Tuning a minibinder against a VRR-NUC domain-containing protein

The surface this binder covers is a largely nonpolar patch, edged with charged side chains and built from helices and neighbouring loops. It belongs to the target, a VRR-NUC domain-containing protein from a viral metagenome, and the 63-residue minibinder meets it with beta strands. Nothing here comes from an experiment: structures and binding outcomes alike are computed.

Target sequence: MIVKLKISEADWQQTVIELAKLSGWSVAHFRSVRVQRKDGSVYYQTPVQADGSGFVDLILAKEGHSVVFAELKVGRNKPSPEQKAWLELLASCPNSQVFLWYPEDFEDVKWILLGGQNNETGGINHGR

Starting binder: QTIAALIQAKNEEEAVEKLLKKKGMTKEDVEVSKIDPLEIKGKPYYYVILEIKKNSKFYKKNQ

Here is the predicted structure of the unmutated complex.
């Protein structure tokens, strides 16, 4: 039985970003922004143009390592269909690693970022 | 409800105090849920998870 951690998505994102930067990775974070419609209602979108719908939360790069694409979720939240499509497409690309990370995956996150660089050149790694 | 962060500190007690100070809280507001030590480039860090007590002014009752 896995105990679910009750950590906010914002805290989880900050943790992964900070760990990556401290570990020597360059990090790009694609945040959702609040958009208010004319009628006063609110929705959130990631302001990435073109095929940006569902793009990953993070791109992580470090010299000598495969590029890492990561989607971050908490609790019972799952990737949207658009997010899943992007994760699958990126996973098909050579020289990349693609992860879906929950706080319960923290040991795997540490392994990948701190020095557990896999040897899979052009490899696809399906985390959780 | 939690607060969680990666904190550079000499020990667990300092890590908790630093997180509380950063959030404007005190020990009376929280209970420790988890503290996971790690070393990054030779320096000590702690992944600190604190649960906000229901009687704290920081607790959001409509969660």
């Amino acid at each position: 039985m896995i105990v679910k951690l009750k950590i906010s998505e914002a805290d989880w994102q900050q943790t992964v970003i900070e760990l990556a930067k401290l570990s020597g990775w360059s990090v790009a974070h694609f945040r959702s922004v609040r958009v208010q419609r004319k009628d006063g209602s609110v929705y959130y979108q990631t302001p990435v143009q073109a095929d940006g719908s569902g793009f990953v939360d993070l791109i992580l790069a470090k010299e000598g390592h495969s590029v890492v694409f990561a989607e971050l979720k908490v609790g019972r939240n799952k990737p949207s269909p658009e997010q899943k499509a992007w994760l699958e497409l990126l996973a098909s690309c050579p020289n990349s690693q693609v992860f879906l990370w929950y706080p319960e995956d923290f040991e795997d996150v540490k392994w990948i970022l701190l020095g557990g660089q896999n040897n899979e050149t052009g490899g696809i790694n399906h985390g959780r | 409800q939690t607060i969680a962060a990666l904190i550079q500190a000499k020990n667990e007690e300092e890590a908790v105090e630093k997180l509380l100070k950063k959030k404007g809280m005190t020990k009376e507001d929280v209970e420790v849920s988890k503290i996971d030590p790690l070393e990054i480039k030779g320096k000590p860090y702690y992944y600190v998870i604190l649960e906000i007590k229901k009687n704290s002014k920081f607790y959001k009752k409509n969660q």

Each mutant is made from and compared with the template, the best design so far. Edited positions are always the binder's.

The first mutant combines A to T at position 5 with L to E at position 38. A5 grazes target T15, and L38 rests against target K110. Is predicted binding increased, decreased or unchanged?

Result: Greatly decreased. The mutant cannot be placed reliably on the target. A carboxylate may suit the nonpolar setting of L38 poorly, but neither edit is isolated.

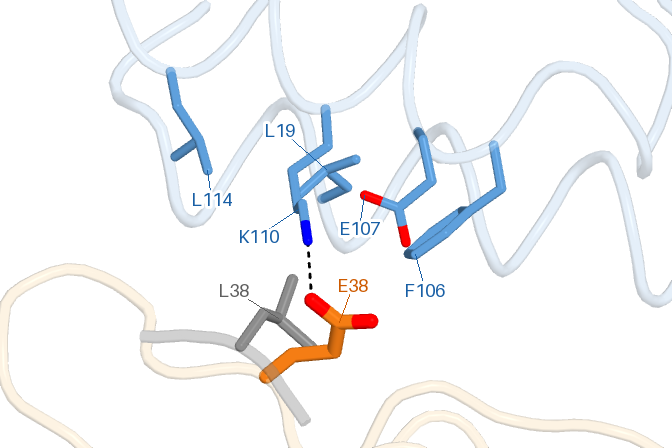
L to E at position 38, with the old side chain gray, the new one orange, and target L19, F106, E107, K110 and L114 blue. Throughout, dashed lines are the polar contacts of just the one model drawn; the discussion ignores those that don't recur across predictions.

Binder E39, in the second strand, only brushes target L114. In which direction does E to V at position 39 shift predicted affinity?

Result: Neither direction to speak of, so the template stays. Valine makes the same marginal contact.

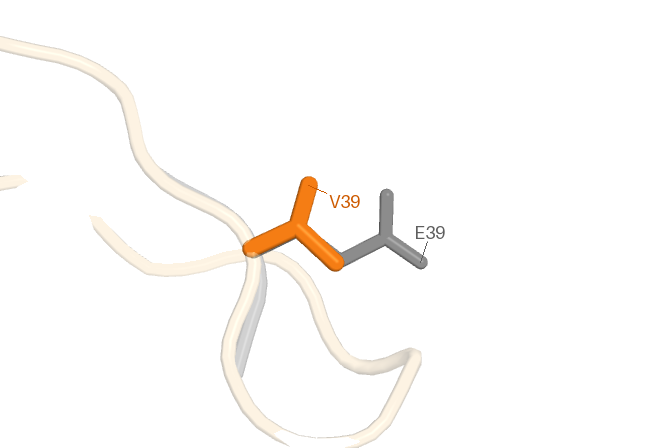
E to V at position 39, with no target residue near enough to draw.

Binder K41 lies in a loop that skims target L22, S23 and G24. What does K to D at position 41 do to the modelled strength of the complex?

Result: Nothing notable. Aspartate has no lasting contact, suggesting that the lysine contributes little.

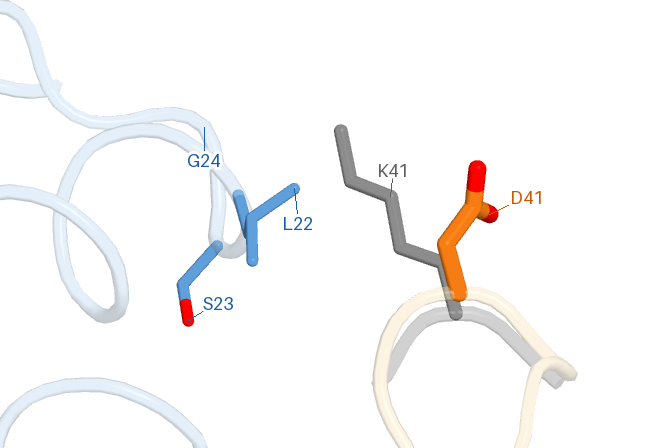
K to D at position 41, beside target L22, S23 and G24.

Binder L6, in the first strand, nestles against target E18 and L19. Does L to Y at position 6 reduce predicted affinity?

Result: Yes, it reduces it. Tyrosine touches target T15, E18, L19, L22 and F106 and hydrogen-bonds to the T15 backbone. Binder Y47 gains a hydrogen bond to T15, while binder I49 leaves target I7. Despite the added contacts, the ring may be too bulky to seat well.

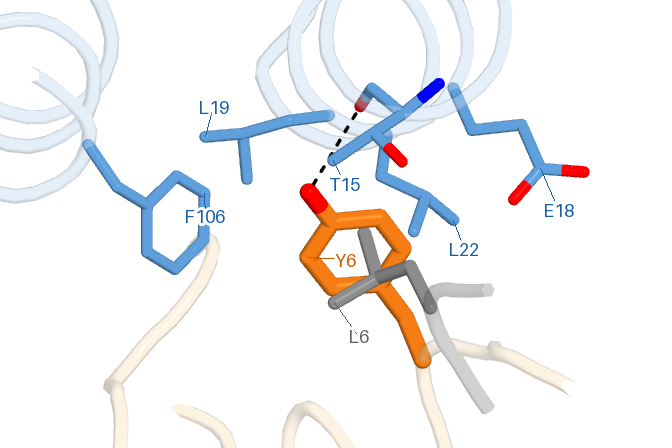
L to Y at position 6, among target T15, E18, L19, L22 and F106.

Binder T2 touches target K6 and hydrogen-bonds to its backbone, while binder D36 sits near the like-charged target E107. Do T to S at position 2 and D to I at position 36 undermine what the template does well?

Result: No, they are predicted to build on it, and this mutant becomes the template. S2 pairs backbone to backbone with K6. Binder I36 and L38 now meet target F106, and binder Y47 reaches target W12. Trading charge repulsion for nonpolar contact plausibly helps, though the credit belongs to the pair.

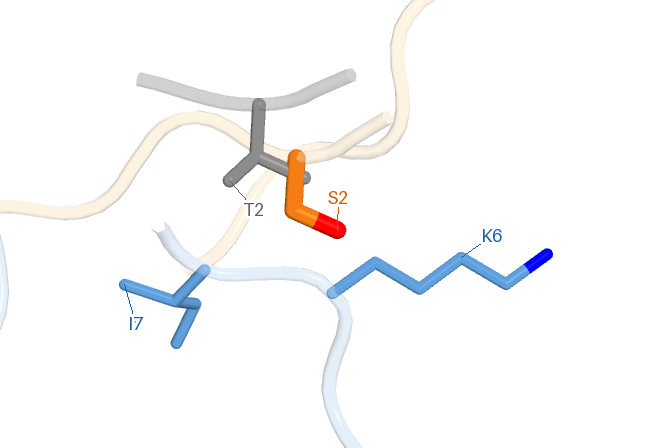
T to S at position 2, beside target K6 and I7.

Binder K34, in the second strand, has no persistent target partner. If the binder carries K to W at position 34, is binding expected to get stronger?

Result: No, it is expected to weaken. Tryptophan touches M1 at the target's amino terminus, a contact that does not explain the loss.

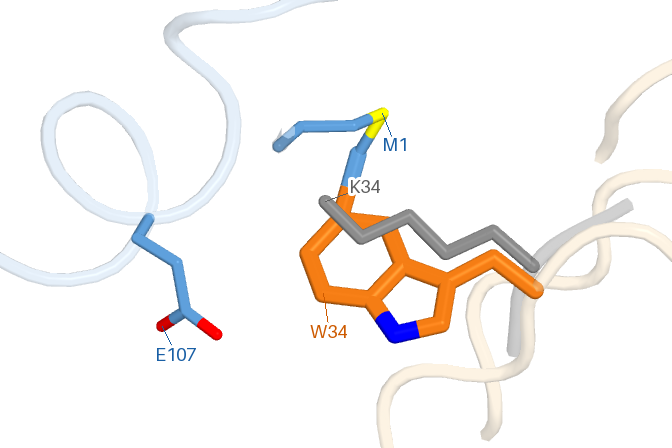
K to W at position 34, with target M1 and E107.

Binder Q1 makes only glancing contact with target K6. Should Q to Y at position 1 be classed as increasing, decreasing or not changing predicted binding?

Result: Essentially not changing it. Tyrosine engages K6 just as lightly.

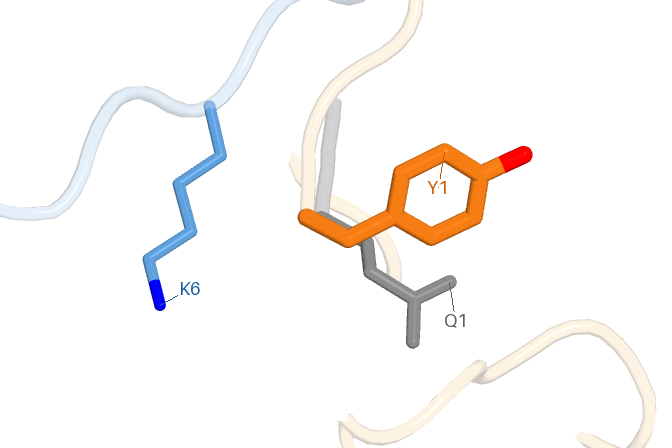
Q to Y at position 1, near target K6.

Binder Y47, in the third strand, lies against target W12, T15 and F106. Which way does Y to W at position 47 move predicted affinity?

Result: Upward, and W47 joins the template. Tryptophan keeps those partners, adds target L5, I7 and P103, and hydrogen-bonds to T15. Binder S2 gains a hydrogen bond to the target K6 backbone, binder A4 regains its backbone bond to target D11, and binder L6 again meets target E18. The larger ring probably fills this nonpolar hollow more completely.

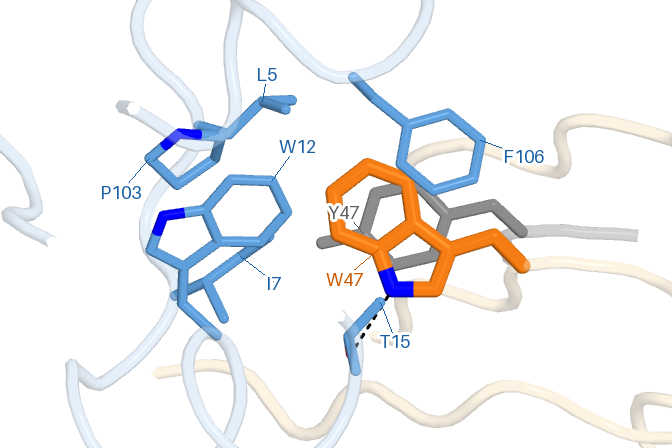
Y to W at position 47, among target L5, I7, W12, T15, P103 and F106.

Neither K22 in the binder's helix nor S33 in its second strand holds on to the target. What do K to L at position 22 and S to E at position 33 do to the complex's computed strength?

Result: Little, and neither is kept. Binder L22 stays unengaged, while E33 touches target K6 and hydrogen-bonds to its backbone. Binder E51 forms a salt bridge with K6 and binder K34 meets target L5, but binder I49 loses target I7. The new polar contacts may only repay the cost of shedding water.

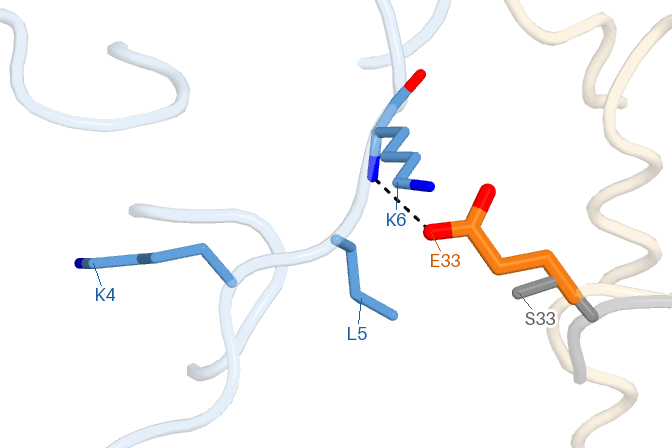
S to E at position 33, beside target K4, L5 and K6.

Binder I36 contacts target F106, and binder I40 sits among target L19, L22 and L114. Do I to N at position 36 and I to Y at position 40 lower predicted affinity?

Result: Yes, sharply. N36 still touches F106, while Y40 exchanges L19 for target S23, which binder K41 no longer contacts. Binder S2 picks up target I7. A polar amide against an aromatic ring and a bulky tyrosine among leucines could each be costly.

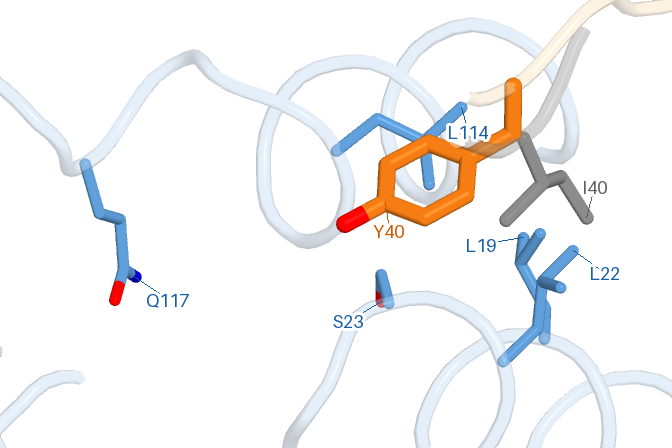
I to Y at position 40, with target L19, L22, S23, L114 and Q117.

Binder L6 still leans on target E18 and L19. Does L to V at position 6 undercut the template's predicted binding?

Result: Yes, severely. Valine has a backbone hydrogen bond to E18 but loses leucine's packing. Binder A4 loses its bond to target D11 and binder I49 leaves target I7, although binder K34 reaches target L5. Valine is probably too short, and with the tyrosine outcome this suggests a site sized for leucine.

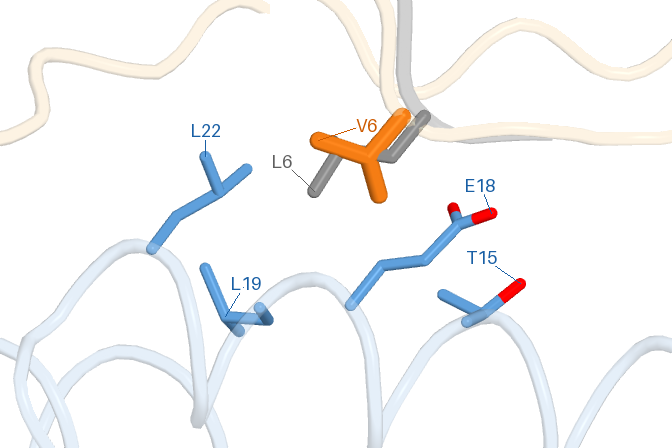
L to V at position 6, facing target T15, E18, L19 and L22.

Binder Y45, in the third strand, lies against target L22. With Y to F at position 45, would modelled binding get stronger?

Result: No, it would stay about the same. Phenylalanine keeps the contact, so the hydroxyl appears dispensable.

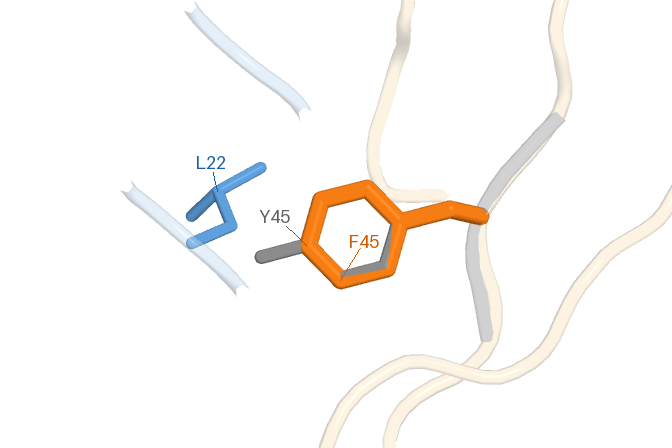
Y to F at position 45, beside target L22.

Binder S33 still lacks a stable target partner. With S to E at position 33 alone, is predicted binding increased, decreased or unchanged?

Result: About unchanged. E33 touches target L5 and K6 and hydrogen-bonds to the K6 backbone. On the binder, E51 again bridges to K6, K34 meets L5 and S2 touches K6, while I49 loses target I7. Extra contacts at this edge seem to bring no net benefit.

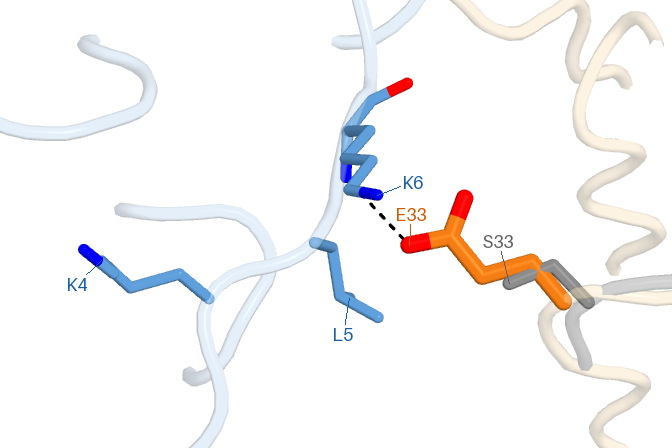
S to E at position 33, with target K4, L5 and K6.

Binder A4 tucks against target I7 and makes a backbone hydrogen bond to target D11, while binder L6 covers target E18 and L19. In which direction do A to R at position 4 and L to A at position 6 shift predicted affinity?

Result: Far downward, with no dependable bound arrangement. Arginine may crowd a tight spot and alanine may leave a gap, but their shares cannot be separated.

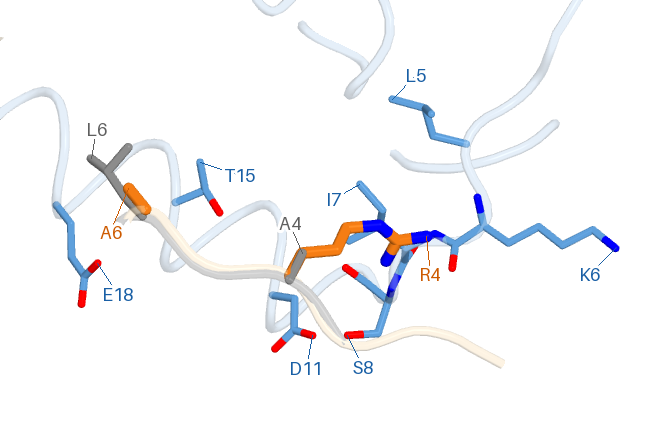
A to R at position 4 and L to A at position 6, laid onto the template's pose, with target L5, K6, I7, S8, D11, T15 and E18.

Binder I40 fits against target L19, L22 and L114. What does I to M at position 40 do to the complex's predicted strength?

Result: Weakens it. Methionine keeps those leucines and adds target S23, which binder K41 lets go. Compact, branched isoleucine may fit better than a long, flexible chain.

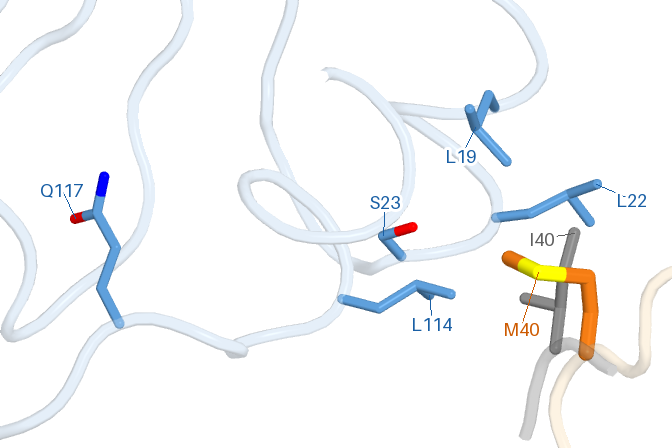
I to M at position 40, with target L19, L22, S23, L114 and Q117.

Binder I49, in the third strand, contacts target L5 and I7. Does I to M at position 49 reduce expected affinity?

Result: No, it leaves it much as it is. Methionine retains only L5, suggesting that contact with I7 from this position is not essential.

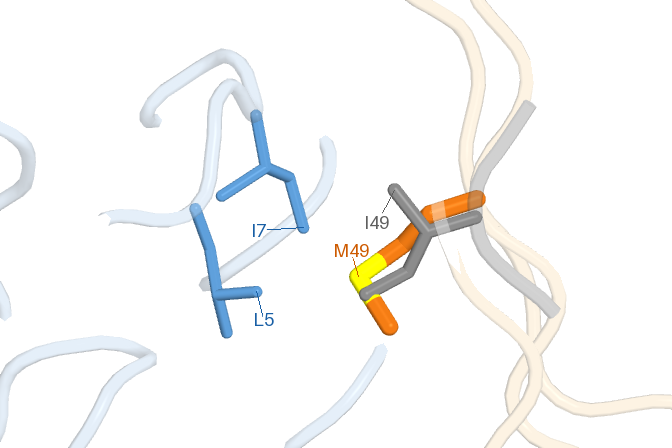
I to M at position 49, beside target L5 and I7.

Binder E28 sits in a loop outside the interface. Does E to K at position 28 erode the template's modelled binding?

Result: No, it keeps pace. Lysine is equally unengaged, which probably makes the charge reversal harmless.

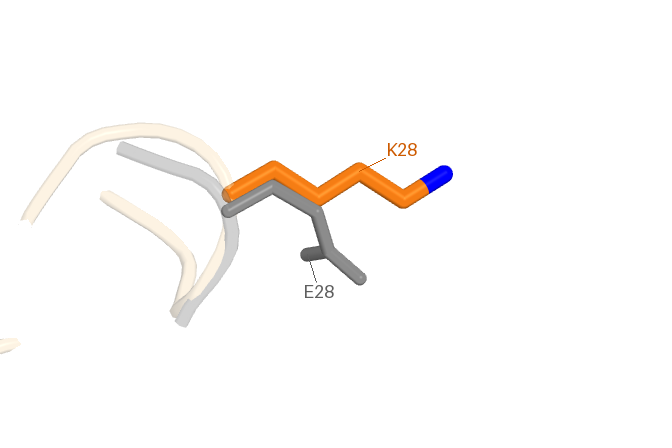
E to K at position 28, with no target residue within drawing range.

Binder Q1 just grazes target K6. Would Q to G at position 1 make predicted binding stronger?

Result: No, it would remain similar. Glycine gives up even that faint contact, apparently at little cost.

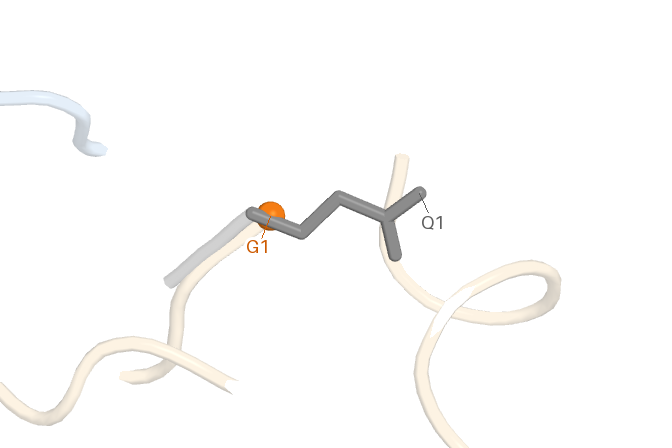
Q to G at position 1, with no target residue close enough to show.

Binder S2 hydrogen-bonds to the backbone of target K6, and binder Y45 rests on target L22. With S to R at position 2 and Y to D at position 45, is computed binding increased, decreased or unchanged?

Result: Greatly decreased, and no trustworthy model of the complex emerges. Arginine may be repelled by K6, and aspartate puts charge where a ring covers a leucine. Either or both could be responsible.

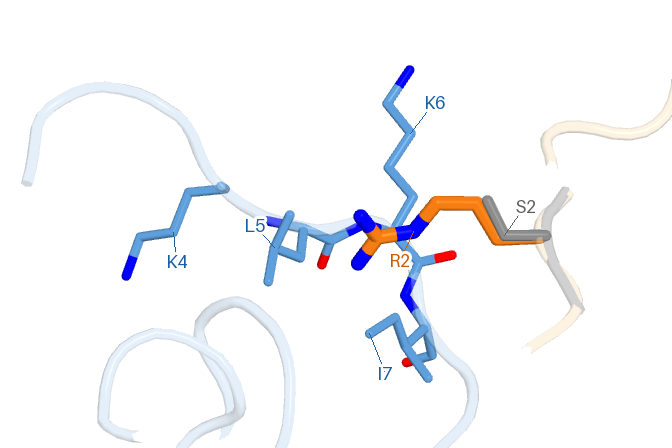
S to R at position 2, laid onto the template's pose, with target K4, L5, K6 and I7.

The best design carries T to S at position 2, D to I at position 36 and Y to W at position 47. It is predicted to bind far better than the starting binder, and its interface is modelled with confidence.

Final binder: QSIAALIQAKNEEEAVEKLLKKKGMTKEDVEVSKIIPLEIKGKPYYWVILEIKKNSKFYKKNQ

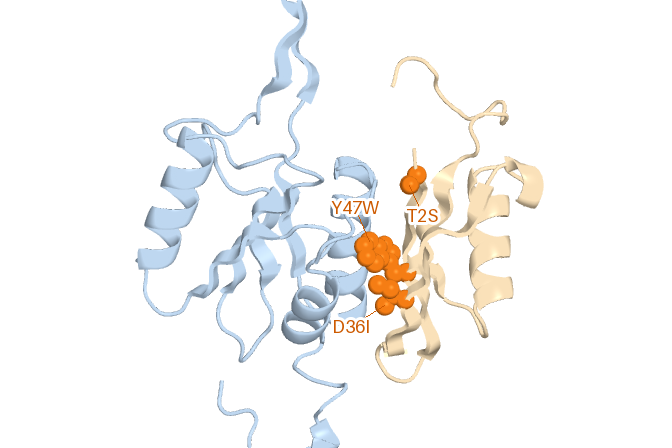
The whole final complex, with the target pale blue, the binder pale orange, and side chains that differ from the start as orange spheres.

For this target, the predictions favor strands bearing closely fitted nonpolar side chains. Tryptophan at binder position 47 spans target L5, I7, W12, P103 and F106 and hydrogen-bonds to target T15. Leucine at position 6 suits target E18 and L19, and isoleucine at 40 suits target L19, L22 and L114. Position 45 accepts either tyrosine or phenylalanine. Less certainly, because the evidence comes from paired edits, the predictions favor isoleucine at 36 and leucine at 38 by target F106, with small residues at 2 and 4 that keep the hydrogen bonds to target K6 and D11.

They disfavor resizing position 6, lengthening 40 and putting tryptophan at 34, and probably also charge at 2, 4, 38 or 45 and polar residues at 36. The edits tried at binder positions 1, 22, 28, 33, 39, 41 and 49 make little predicted difference, and added contacts alone are a poor guide to a better design.